# Reading a Binding Surface: A Nanobody against an Alphaproteobacterial Membrane Protein

The surface this nanobody covers is a patchwork. Two target strands, R30 to N33 and R42 to P45, lie beside a loop holding L46, D47 and V48, and a helix from D57 to L65 supplies a greasy face of I58, A61, I62, P64 and L65. Positive charge sits at R30 and R42, negative charge at D47, D55 and D57. The target is a membrane protein from Alphaproteobacteria, possibly one domain of it.

All structures here are computer models, and every verdict on binding is computed from them; nothing was measured.

Target sequence: MVAHGNQRNKWRREAFIEAYGPGRFTIGDRVINGALLVLPDRWIPLDVAKFDHLDEDILTAIKPLMDGLDILLIGTGASMALIPGYVREWALAAHMSMDPMDSGAAARTFNVLLSEERRVAALLFPV

Starting nanobody: DVQLQASGGGSVQAGGSLRLSCVASQNIYDDFTPGWYRQVPGSQRERVALIIEESPATAGSVEGRFTISRDNAKNSIYLQMNNLKPEDSAVYYCRAADDDDYWGQGTQVTVSS

Numbers run sequentially along each chain as shown. In the starting model, the binder's CDR2 lies along the target's helix, its framework residue R47 pairs with D47 and D55, and its CDR3 sits near D47 and the strands. Each candidate below changes the best design so far.

## D31E/S55F/D98Y

Q: The first candidate changes three loops. In CDR1, D31 sits close to the target's P45. In CDR2, S55 hydrogen-bonds to the backbone of A61 and rests against A61 and P64. In CDR3, D98 lies near N33 and P45 without firm contact. What happens with a longer acid and two aromatic rings?

A: The trio is predicted to be beneficial and becomes the best design so far. F55 now covers A61, P64 and L65, while Y98 lies against I32 and P45; E31 remains marginal. The likely reason is that aromatic rings suit these nonpolar patches better than a small polar or charged group, though the three mutations are not separated.

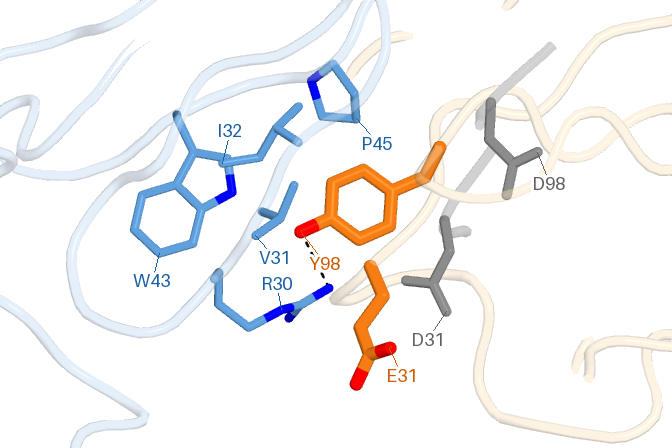
The D98Y and D31E mutations near target residues R30, V31, I32, W43 and P45, with the old side chains gray, the new ones orange and the target's residues blue. Only one of the repeated predictions is pictured each time, with dashes for its possible hydrogen bonds; only those that persist from model to model count as bonds in the text.

## E31Y/I52V/D99S

Q: E31 hovers near R30 and P45, I52 in CDR2 fills space against I44 and A61, and D99 in CDR3 sits near N33. Does the interface miss any of them when they become Y, V and S?

A: This candidate is predicted to be neutral, so the best design so far stays. V52 still reaches I44 and A61 and adds I62, while Y31 and S99 make no lasting contact. The whole pose shifts, so contacts change elsewhere too. V52 probably works because it is still a compact, greasy side chain.

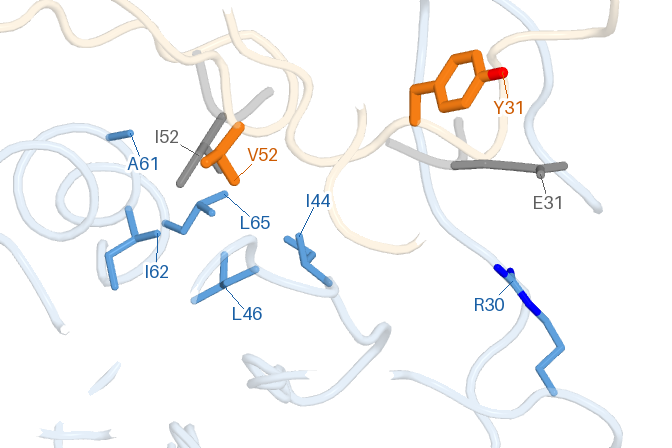
The I52V and E31Y mutations near target residues R30, I44, L46, A61, I62 and L65.

## I52F/A57G/D99G

Q: I52 again starts against I44 and A61. A57, also in CDR2, nestles against D57 and T60 of the target's helix, and D99 is near N33. What if I52 grows into a ring while the other two shrink to glycine?

A: The candidate is predicted to be strongly damaging and is dropped. Yet F52 gains neighbors, reaching I44, L46, I58, A61 and I62, and G99 forms a backbone-to-backbone hydrogen bond with N33. G57 keeps only loose contact. Added contacts evidently do not guarantee a better prediction; the bulk of F52 may fit poorly, but the flexible glycines could share the blame.

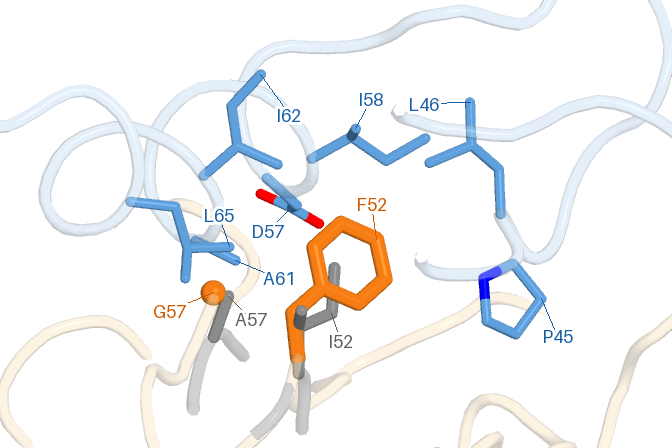
The I52F and A57G mutations near target residues P45, L46, D57, I58, A61, I62 and L65.

## A97T

Q: A97 in CDR3 rests against the target's D47. This candidate makes one mutation, to a slightly larger side chain that carries a hydroxyl. Is that enough to matter?

A: It is predicted to be advantageous, and A97T joins the best design so far. T97 now sits against P45 instead of D47. Nearby, R47 gains a salt bridge with the target's D57, and I52 reaches I62. The extra methyl of threonine may help fill space beside the proline.

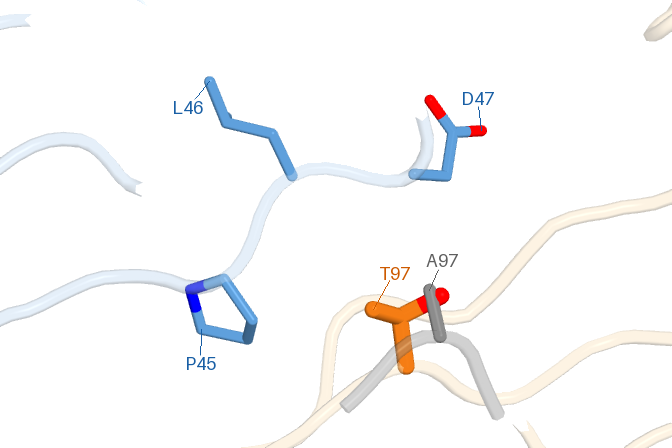
The A97T mutation near target residues P45, L46 and D47.

## Y98D

Q: In the best design so far, Y98 hydrogen-bonds to R30 and lies against R30 and W43. Two arginines, R30 and R8, are in the neighborhood. Could an acid do the ring's job?

A: Alone, this mutation is predicted to be severely deleterious, and Y98 stays. D98 does form a salt bridge with R8, as does its neighbor D99, but the contacts with R30 and W43 disappear, along with D99's backbone hydrogen bond to N33. The new charge pair apparently does not repay the loss of the aromatic surface.

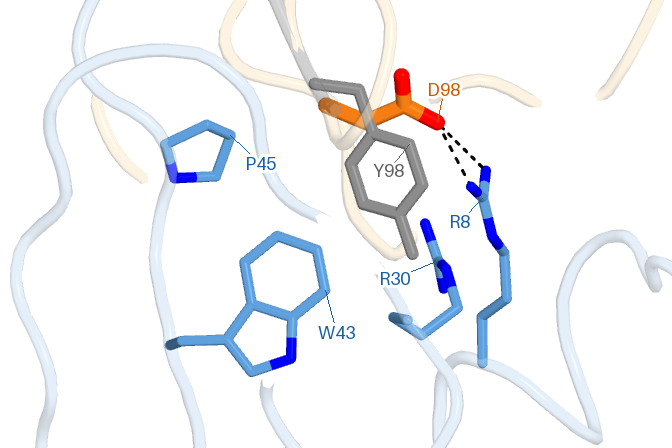
The Y98D mutation near target residues R8, R30, W43 and P45.

## T33E/T58V/Y98I

Q: T33 in CDR1 hydrogen-bonds to the backbone of P45 and rests against that proline. T58 in CDR2 is only near D57, and Y98 holds R30 and W43. Can a charge at 33 and greasy branched side chains at 58 and 98 replace them?

A: The prediction is strongly deleterious, and the best design so far is unchanged. E33 loses the hydrogen bond, I98 finds no lasting partner, V58 stays marginal, and the pose moves. Losing the tyrosine ring again is a plausible cause, but T33E may contribute and cannot be judged separately.

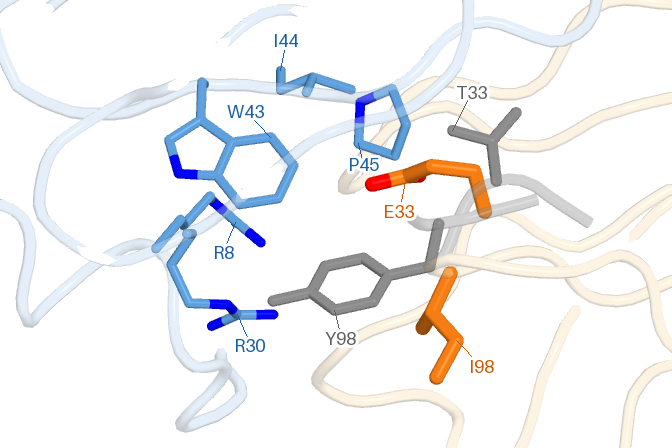
The T33E and Y98I mutations near target residues R8, R30, W43, I44 and P45.

## E31Y

Q: E31 now lies against the target's R8. Tyrosine has already appeared here in a group; what does it do alone?

A: It is predicted to be tolerated, with no real gain or loss, so E31 remains. Y31 leaves R8 and only grazes P45. The acid's place beside an arginine looks attractive on paper, but this position seems to sit at the edge of the interface and to carry little weight.

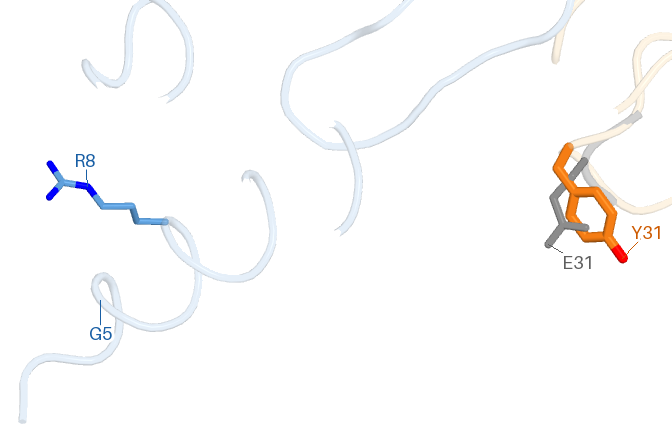
The E31Y mutation near target residues G5 and R8.

## F32W/T58Y/D99I

Q: F32 in CDR1 has no lasting target contact, and T58 is merely near D57. D99 is busier: it forms a salt bridge with R30, leans on it, and shares a backbone-to-backbone hydrogen bond with N33. What if it becomes isoleucine while the other two grow larger?

A: The candidate is predicted to be neutral and is not carried forward. I99 gives up the salt bridge but keeps the backbone hydrogen bond and settles against V31, I32 and W43. W32 and Y58 change little. Greasy contact may make up for the lost charge pair.

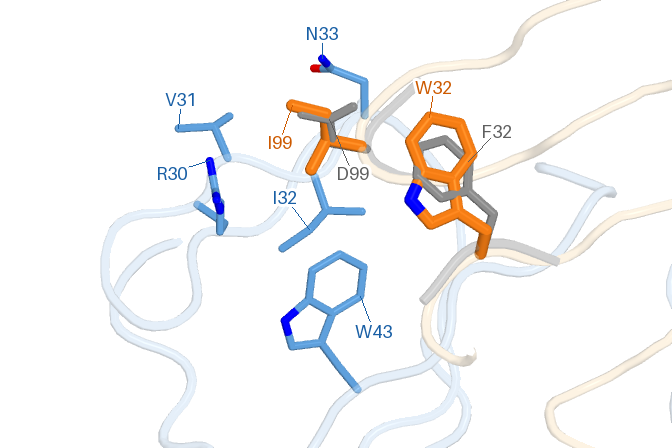
The D99I and F32W mutations near target residues R30, V31, I32, N33 and W43.

## Y29N/P34V/D100N

Q: Y29 and P34, both in CDR1, make no lasting contact with the target. D100 in CDR3 comes close to N33 without engaging it. What can come from two mutations away from the target and one at its edge?

A: Together they are predicted to be beneficial, and all three enter the best design so far. N100 now hydrogen-bonds to N33, a sensible match of two polar amides. N29 and V34 still make no contact, so any effect of theirs would be indirect, and the group cannot tell us which mutation matters. R47 loses its salt bridge with D57.

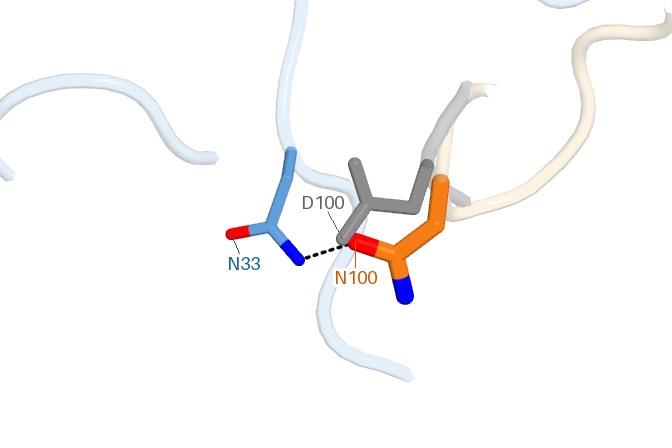
The D100N mutation near target residue N33.

## R95G

Q: R95 in CDR3 hydrogen-bonds to the backbone of D47 and lies against that same acid. Remove the whole side chain, and how much is lost?

A: Surprisingly little: the mutation is predicted to be neutral, and R95 stays in the best design so far. G95 has no lasting contact, while T97 now rests against P45. Perhaps R47, which also pairs with D47, leaves R95 partly redundant.

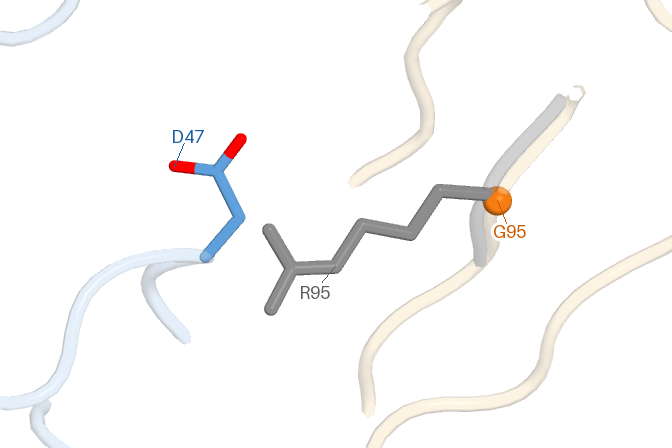
The R95G mutation near target residue D47.

## T33N/I52F/D99E

Q: T33 holds P45 through a hydrogen bond and close packing, I52 sits against A61 and I62, and D99 serves R30, I32 and N33. Does a polar swap, a bulky ring and a longer acid suit them?

A: The candidate is predicted to be severely damaging and is set aside. N33 keeps the hydrogen bond but loses the packing. F52 again spreads over I44, L46, I58, A61 and I62, and E99 keeps its salt bridge but not the backbone hydrogen bond. A phenylalanine too large for its site is a reasonable suspicion, not a proven one.

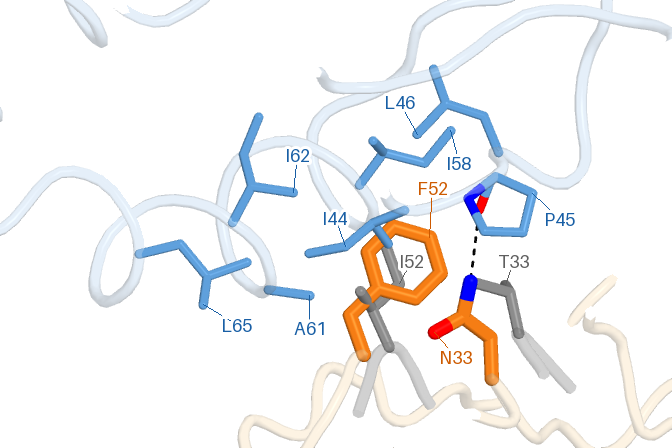
The I52F and T33N mutations near target residues I44, P45, L46, I58, A61, I62 and L65.

## D99E

Q: Now the longer acid is tried alone. D99 has its salt bridge with R30, contacts with R30 and I32, and the backbone hydrogen bond to N33. Does the extra length upset them?

A: No clear change: D99E is predicted to be tolerated, and D99 is retained. E99 keeps the salt bridge and the backbone hydrogen bond, losing only the contact with I32. Both side chains carry the negative charge that suits R30, which probably explains the tie.

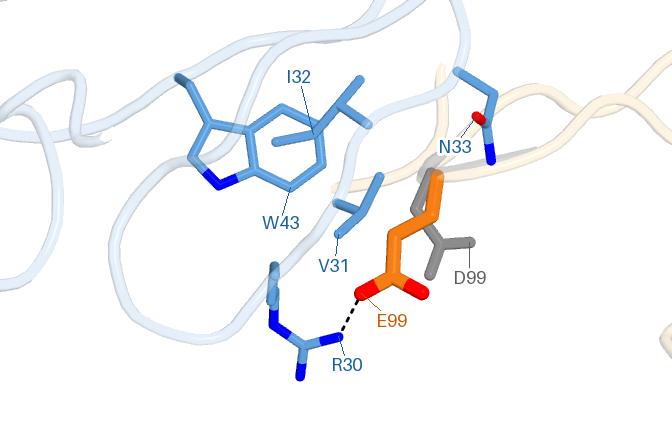
The D99E mutation near target residues R30, V31, I32, N33 and W43.

## F55N/D99E/D101G

Q: F55 covers A61, P64 and L65. D99 is as before, and D101 at the end of CDR3 has no lasting contact. Can a polar side chain stand in for the ring?

A: The group is predicted to be neutral, leaving the best design so far in place. N55 hydrogen-bonds to the backbone of A61 and still meets A61 and P64, while E53 moves onto L65. E99 behaves as it does alone, and G101 remains without contact. A hydrogen bond may offset some lost greasy contact.

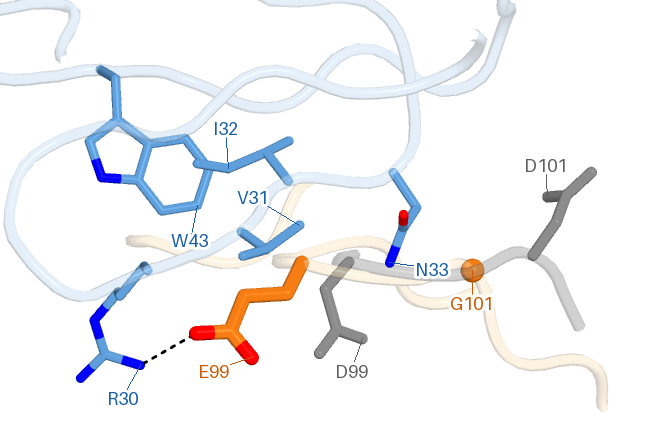
The D99E and D101G mutations near target residues R30, V31, I32, N33 and W43.

## F55Y/A57P/A59T

Q: F55 keeps its three helix neighbors, A57 sits against D57 and T60, and A59 is near D57. What do a hydroxyl, a rigid proline and a bulkier side chain do to this stretch of CDR2?

A: The candidate is predicted to be deleterious, and none of it is kept. Y55 retains only L65, while P57 and T59 lose lasting contact. L50 also leaves D57. The stiff proline may disturb how the loop lies on the helix, though F55Y and A59T are not cleared.

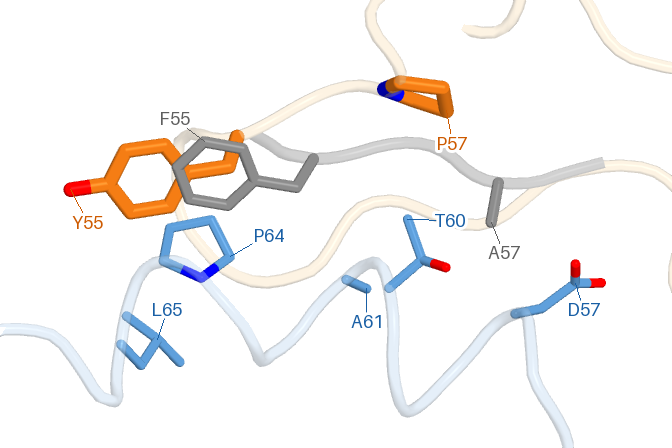
The F55Y and A57P mutations near target residues D57, T60, A61, P64 and L65.

## E53Q

Q: E53 in CDR2 forms a salt bridge with the target's R42 and rests against I44. Glutamine has nearly the same shape without the charge. Is the charge needed?

A: Apparently not: the mutation is predicted to be neutral, and E53 stays. Q53 hydrogen-bonds to R42, still meets I44 and adds L65. Similar size and a kept polar link probably account for the result.

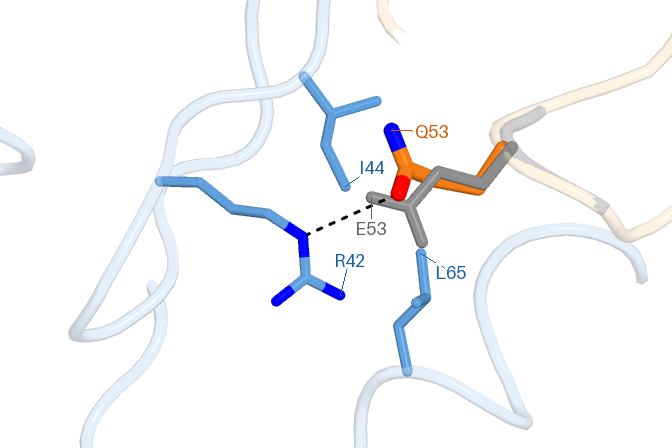
The E53Q mutation near target residues R42, I44 and L65.

## E31M/F55L/Y98V

Q: E31 only grazes P45, F55 covers A61, P64 and L65, and Y98 lies against R30 and W43. Can greasy side chains without rings do the same work?

A: The candidate is predicted to be profoundly damaging, and the best design so far stands. L55 keeps all three neighbors and M31 has none, but V98 comes only loosely near the strands. Loss of the ring at 98 is the likeliest reason, in line with Y98D alone.

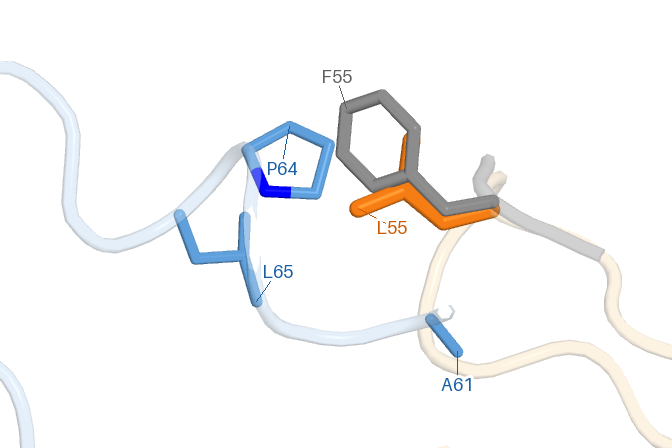
The F55L mutation near target residues A61, P64 and L65.

## The best design overall

The overall best is the Y29N/P34V/D100N candidate, which also carries D31E, S55F, D98Y and A97T. It is predicted to be far better than the starting design.

Final nanobody: DVQLQASGGGSVQAGGSLRLSCVASQNINDEFTVGWYRQVPGSQRERVALIIEEFPATAGSVEGRFTISRDNAKNSIYLQMNNLKPEDSAVYYCRATYDNDYWGQGTQVTVSS

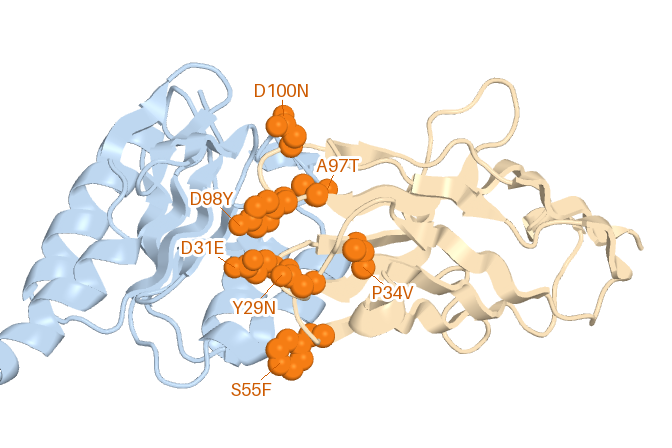
The whole final complex, with the target pale blue, the binder pale orange and the side chains that differ from the start shown as orange spheres.

## What this target wants from a binder

The predictions favor an aromatic side chain at binder position 98, against the target's R30 and W43. Tyrosine is the clearest case: aspartate alone is strongly damaging there, and the groups with isoleucine or valine fare just as badly.

At 97, threonine is favored over alanine. At 52, a compact greasy residue is the safer choice beside the helix: valine is tolerated in its group, while both groups with phenylalanine fail. Threonine at 33 and alanine at 57 are also worth keeping, though their replacements were only tried in company. At 55, phenylalanine suits A61, P64 and L65, but asparagine is tolerated in a group, so a ring is not strictly required. Asparagine at 100 is a promising partner for N33, again with its credit shared.

Other positions are more forgiving. Glutamate or glutamine serves at 53 opposite R42, aspartate or glutamate at 99 opposite R30, and single changes at 31 and 95 are predicted to be neutral. What to avoid, then, is trading the ring at 98 for a charge, crowding position 52, or counting contacts as if each one were a gain.